Q: What are the two sequences?

A: The target is a bacterial FeS assembly SUF system protein: MEPLRRRFPLGAATGEGGEVAPTPAAPPHPGGGPPGTCAPACEPLRQRVIAALHTVHDPELPADLVELGLVYRLDVEAGGQVAIAMTLTAPGCPVAQTFPGEVEQTVRQVAGVTEAKVTLVWDPPWGPDRMSQVARLQVGML

The starting minibinder is: NKYYRRHLRIMKRRRKKVKRALRRLKKSKKKSKERELDYKYALRAKKLFKLFKKNPKKGRQYFKIFEIIYNYYIQ

Structure prediction before any mutation:
Amino acid sequence: MEPLRRRFPLGAATGEGGEVAPTPAAPPHPGGGPPGTCAPACEPLRQRVIAALHTVHDPELPADLVELGLVYRLDVEAGGQVAIAMTLTAPGCPVAQTFPGEVEQTVRQVAGVTEAKVTLVWDPPWGPDRMSQVARLQVGML
Amino acid sequence: NKYYRRHLRIMKRRRKKVKRALRRLKKSKKKSKERELDYKYALRAKKLFKLFKKNPKKGRQYFKIFEIIYNYYIQ
Repeated sequence: MEPLRRRFPLGAATGEGGEVAPTPAAPPHPGGGPPGTCAPACEPLRQRVIAALHTVHDPELPADLVELGLVYRLDVEAGGQVAIAMTLTAPGCPVAQTFPGEVEQTVRQVAGVTEAKVTLVWDPPWGPDRMSQVARLQVGML
Repeated sequence: NKYYRRHLRIMKRRRKKVKRALRRLKKSKKKSKERELDYKYALRAKKLFKLFKKNPKKGRQYFKIFEIIYNYYIQ
């Protein structure tokens, strides 16, 4: 994981040689929210999952996972299988051991979800430019 | 109480760099959205230090936000 850098010296980080960067360059989903795959028939389920993710907050910041930009990818399949790629605001955070399970449990409670898998990813590293304007106001950056 | 004292010392030390960054940004001839945004966040970091002292109940939140601003926009 690259150490934190000042915004002045950092341009957009781009990986050469591949689209291995897990998600953030993916086009926005037409229905809003995190990028990812979802057939049109699954869109109502996807929206319910997003609503559930909005109920999960960072343990230190008063804003939800979606508003903080911690959900890098959300994939929803026709059979109700949900896959989430997410990150944390800092590497080495102690909650990394337990937080993905909490998110999985929350998503599993959503009607129509048959499976939920959350994967922590660290690339690209999270930065505050991923926060929505709502999140920035809620945490007091604005 | 122990959290408060420890993190107040950290913020006091970093406040010097926030003030230095503010002086640099004022002297810059750069006219850009980036400069304006960096200046705004540096001012916000100063305010977060005051808020941390005034409302210790939200100290963890204020320190975390100060740390994010400091590491991404000031340092």

Q: Where is the site?

A: Binder helices 2 and 3 meet mostly loops of the target, around E60–P62, T89, W126–P128 and V139–L142. All structures and binding outcomes here are computed predictions, not measurements.

Q: Take D38→M + Q61→L + I65→H + Y73→Q. In helix 3, Q61 touches target P62, I65 target L61, V139 and M141, and Y73 target R7 and P128. D38, in helix 2, makes no stable contact.

A: This is predicted to be strongly deleterious, with no reliable binding pose. Polar histidine may suit I65's greasy surroundings poorly, though any of the changes could contribute.

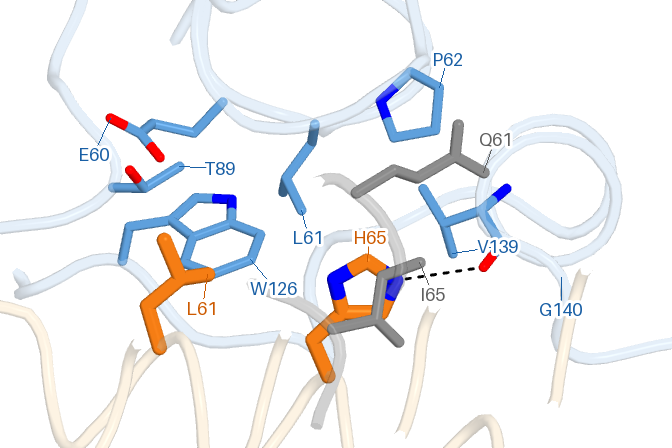
I65→H and Q61→L near target L61, P62 and V139, with old side chains gray, new ones orange and target residues blue. Throughout, dashed lines are the polar contacts of just the one model drawn; the description keeps to bonds found in a majority of the models.

Q: What about L25→F + L37→Y + D38→S + I65→M? Besides I65, only L37 in helix 2 contacts the target, at R7.

A: The prediction is deleterious, and the placement uncertain. Methionine is hydrophobic, but may fit less snugly than branched isoleucine.

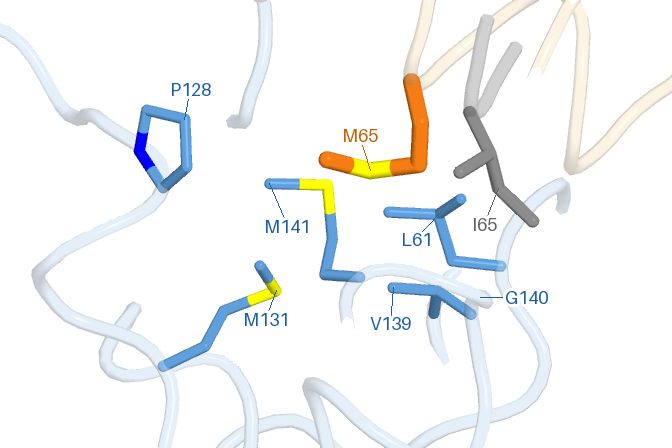
I65→M near target L61, V139 and M141.

Q: And Q61→L + I74→K? Q61 rests on target P62, while I74 in helix 3 has no regular partner.

A: The pair is predicted to be highly deleterious, leaving no dependable pose. Position 61 may prefer glutamine's polar tip, or lysine may disturb the binder's own packing.

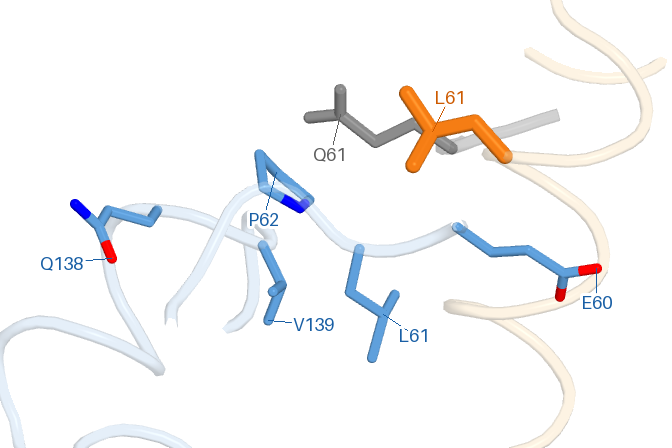
Q61→L near target E60, L61 and P62.

Q: How does R24→E + I65→M + Y73→V + Q75→Y fare? I65 and Y73 are at the interface, terminal Q75 grazes target L4, and R24 in helix 1 is unengaged.

A: It is predicted to be deleterious, again without a convincing pose. Valine lacks tyrosine's reach toward target P128, and I65→M recurs, but neither change is isolated.

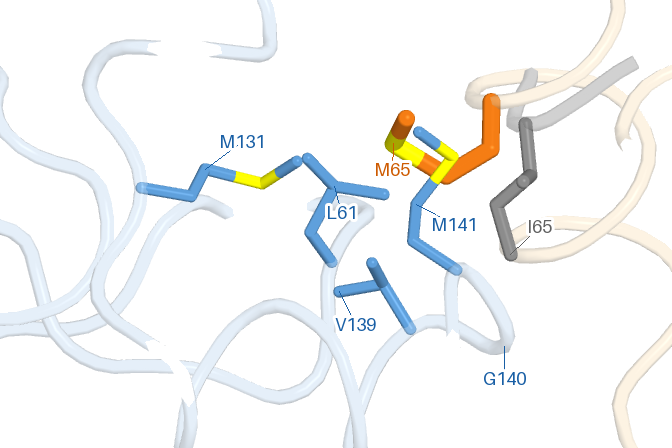
I65→M beside target L61, M131, V139 and M141.

Q: Consider L25→I + I65→Y. L25, in helix 1, has no lasting target contact; I65 lies against the hydrophobic patch.

A: A strongly deleterious effect is predicted, with no settled pose. Since the helix 1 change is conservative, a poor fit of the bulky tyrosine is the likelier cause.

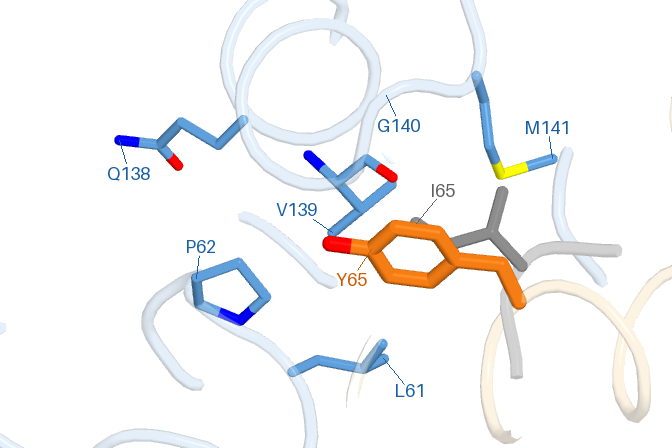
I65→Y near target L61, V139 and M141.

Q: What of Y41→L + R44→Q + K64→R + E67→Q? In helix 2, Y41 hydrogen-bonds to target R136 and R44 to the target G140 backbone, both touching M141. In helix 3, K64 touches target L61 and forms a salt bridge with E60; E67 has no partner.

A: This variant is predicted to be beneficial and becomes the parent sequence. R64 keeps lysine's contacts and adds hydrogen bonds to target T89, including its backbone. L41 still touches target M141, but both helix 2 hydrogen bonds go. Binder I68 gains target L61, while I65 loses M141. Arginine's broad, donor-rich tip plausibly outweighs the losses, although the changes come together.

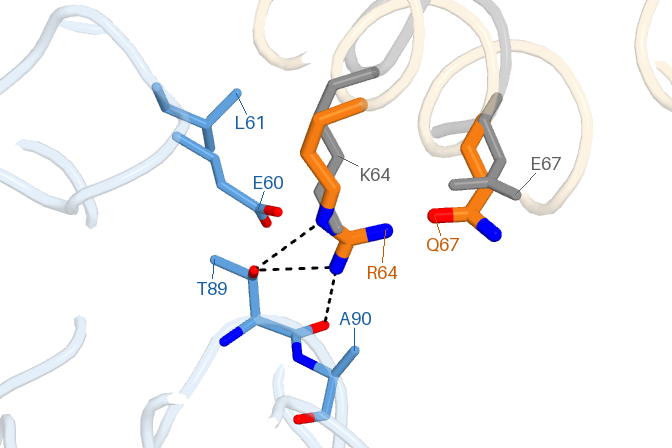
K64→R and E67→Q near target E60, L61 and T89.

Q: From there, R64→Q + Y72→I? R64 links target E60 and T89. Y72, in helix 3, hydrogen-bonds to the target W126 backbone and lies over G127 and P128.

A: The predicted effect is severely deleterious, and no pose is trustworthy. Glutamine has no charge and isoleucine no ring or hydroxyl, so two anchors probably weaken at once.

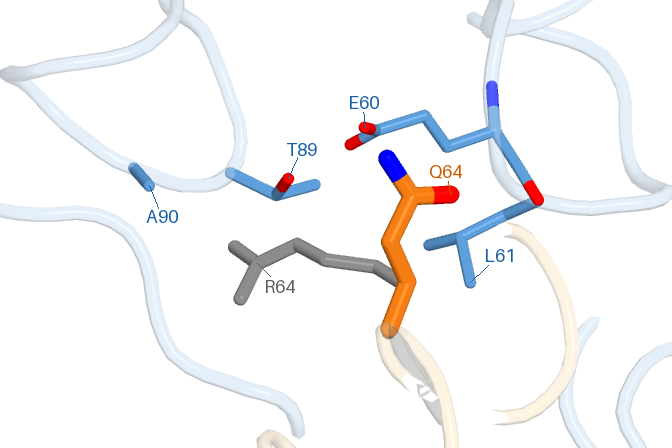
R64→Q near target E60 and T89, overlaid on the parent's pose.

Q: And A21→V + P56→K, in helix 1 and a loop, neither in steady contact with the target?

A: These are predicted to be beneficial and join the parent sequence. Neither new residue engages the target, so contacts don't explain the gain. An effect on the binder's fold is possible.

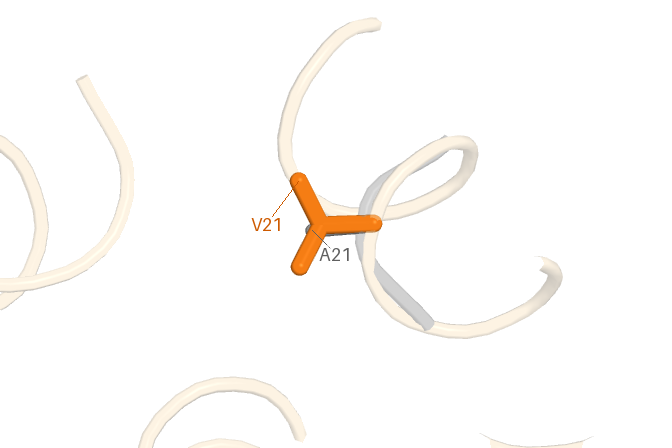
A21→V, with the old binder overlaid on the new pose and no target residue close enough to draw.

Q: What happens with R64→H + I69→T? R64 holds target E60 and T89, and I69 in helix 3 meets target M141.

A: They are predicted to be strongly deleterious, with no credible pose. Histidine is shorter and mostly uncharged, while threonine offers methionine less hydrophobic surface; either could matter.

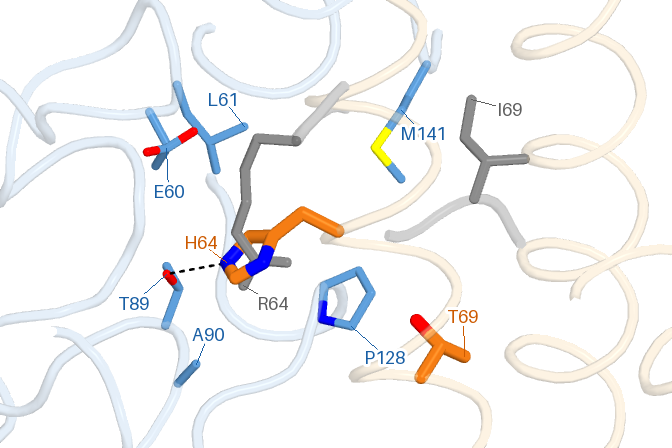
R64→H and I69→T near target E60, T89 and M141.

Q: How about K40→L + Q61→Y? K40 in helix 2 brushes target L142, and Q61 sits against target P62.

A: This variant is predicted to be markedly deleterious. L40 loses touch with the target, yet Y61 spreads across target E60, L61 and P62, and binder R60 gains a salt bridge to target E60. The added contacts leave so large a decline unexplained.

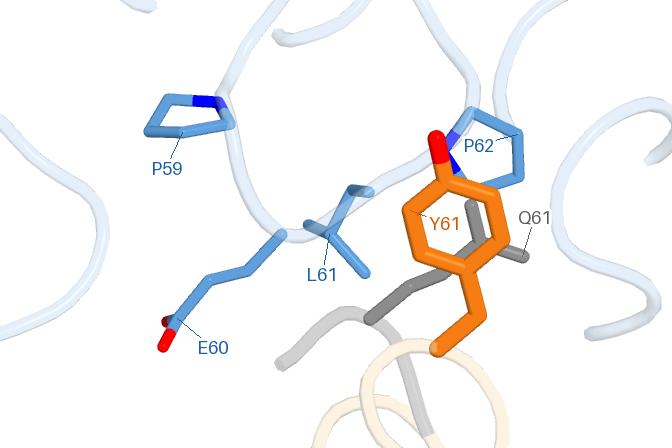
Q61→Y beside target P59, E60, L61 and P62.

Q: Suppose V21→A + K40→L + L41→Y + R64→K, which restores three starting residues. V21 has no target partner; K40 grazes target L142, L41 touches M141, and R64 spans E60 and T89.

A: The prediction is strongly deleterious, and the binder shifts. Y41 hydrogen-bonds to target R136 and the L142 backbone, Q44 to the target G140 backbone, and L40 meets target L142. However, Y73 loses the contact it has by now with target M141, and K64, while still bonding to target E60 and T89, misses the T89 backbone. Those losses may outweigh the new bonds.

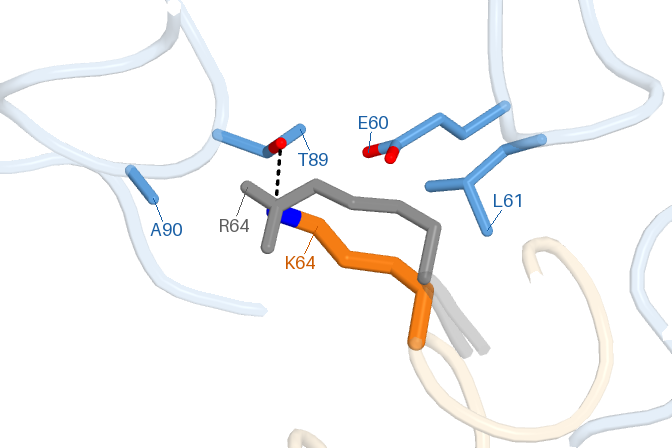
R64→K near target E60, L61 and T89.

Q: What about R64→E + Y73→N? R64 pairs with target E60, and Y73 covers target P128 and M141.

A: Together they are predicted to be highly deleterious, without a reliable pose. Glutamate probably repels target E60, and asparagine cannot supply a ring's packing surface.

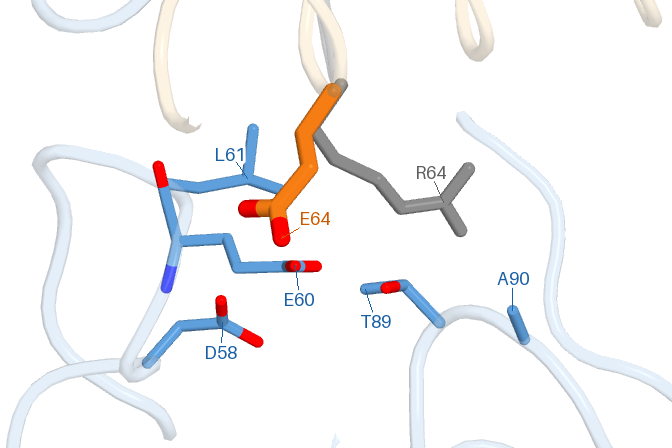
R64→E near target D58, E60 and T89, overlaid on the parent's pose.

Q: And D38→Q + K40→R in helix 2? D38 has no target partner, and K40 only skims target L142.

A: A beneficial effect is predicted, and both enter the parent sequence. R40 hydrogen-bonds to the backbone of L142, the target's last residue, and binder I65 regains target M141. Q38 stays unengaged. Arginine's reach is a plausible cause, though removing aspartate's charge could also help.

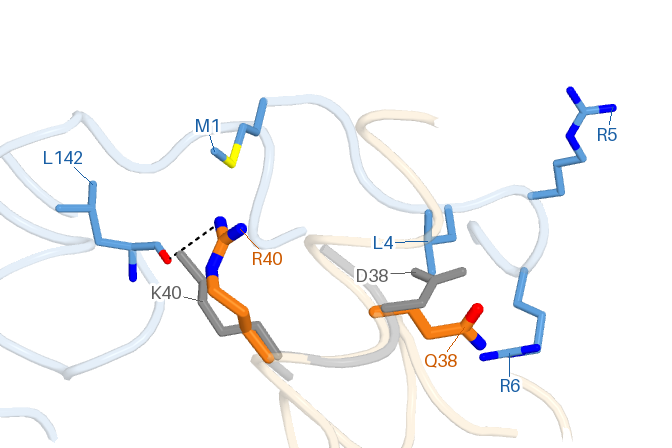
D38→Q and K40→R near target L4, R5, R6 and L142.

Q: Take R40→K + Q61→S + Y72→F + Q75→K. R40 and Y72 bond to the target backbone at L142 and W126, Q61 touches target P62, and Q75 is now free.

A: This is predicted to be deleterious. F72 still covers target G127 and P128 but lacks the hydrogen-bonding hydroxyl, and K40 only grazes target L142. S61 trades target P62 for a bond to the E60 backbone, while K75 stays free. The new bond apparently cannot offset the losses.

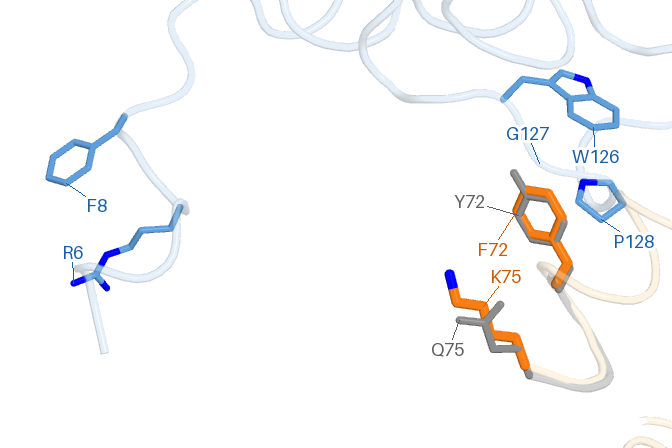
Y72→F and Q75→K near target W126, G127 and P128.

Q: How does R64→V + I65→A + I69→L + Y73→R fare? R64 grips target E60 and T89, and the other three all touch target M141.

A: It is predicted to be severely deleterious, with no dependable placement. Valine cannot form arginine's polar bonds, alanine likely leaves a gap, and R73 brings charge to a nonpolar surface. Leucine's own effect cannot be separated.

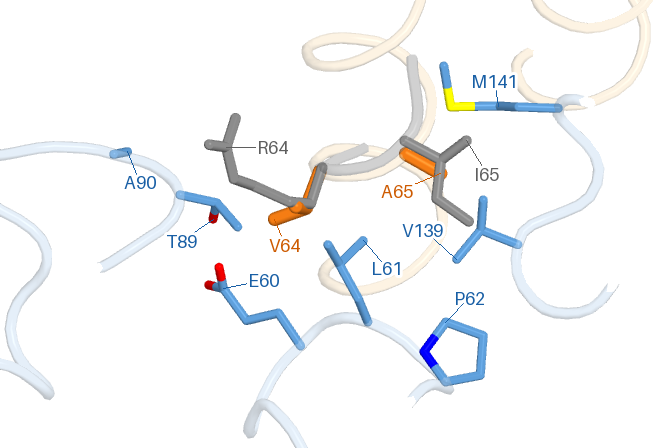
R64→V and I65→A near target E60, L61, T89 and V139, overlaid on the parent's pose.

Q: And L37→R + Y72→G? L37 now lightly touches target M141 and L142, while Y72 lies along target W126–P128.

A: The pair is predicted to be strongly deleterious, and the pose is unresolved. Glycine removes both ring and hydroxyl and may loosen the helix; arginine's share is unclear.

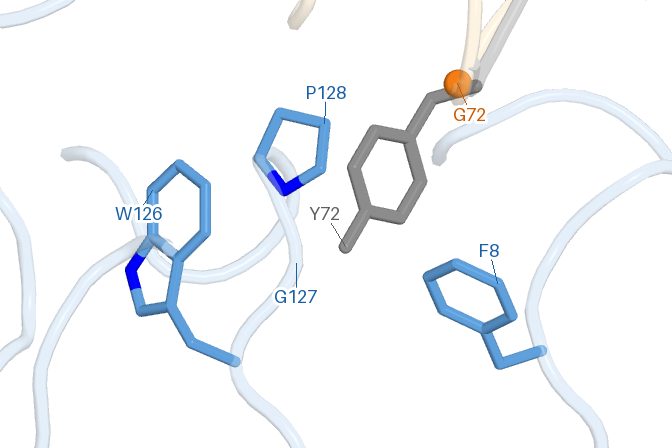
Y72→G near target W126, G127 and P128, overlaid on the parent's pose.

Q: Which design is best overall?

A: The one carrying A21→V + D38→Q + K40→R + Y41→L + R44→Q + P56→K + K64→R + E67→Q, predicted to bind far better than the start, with a confidently modelled interface: NKYYRRHLRIMKRRRKKVKRVLRRLKKSKKKSKERELQYRLALQAKKLFKLFKKNKKKGRQYFRIFQIIYNYYIQ

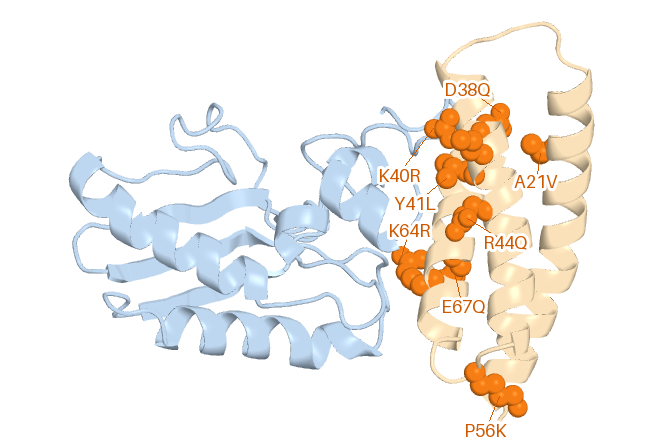
The whole final complex, with the target pale blue, the binder pale orange and changed side chains as orange spheres.

Q: What does this target want from a binder?

A: The predictions favor a hydrophobic face on helix 3, with I65, I68, I69 and Y73 covering target L61, P128, V139 and M141, supported by L41 from helix 2. Around it they favor far-reaching hydrogen-bond donors: R64 for target E60 and T89, tyrosine at 72 for the target W126 backbone, and R40 for the target L142 backbone. Glutamine remains preferred at 61, against target P62.

They disfavor shorter or acidic side chains at 64, replacing isoleucine at 65, and giving up tyrosine at 72 or 73. Because the changes always come in groups, these preferences are inferences, best supported at 64 and 65.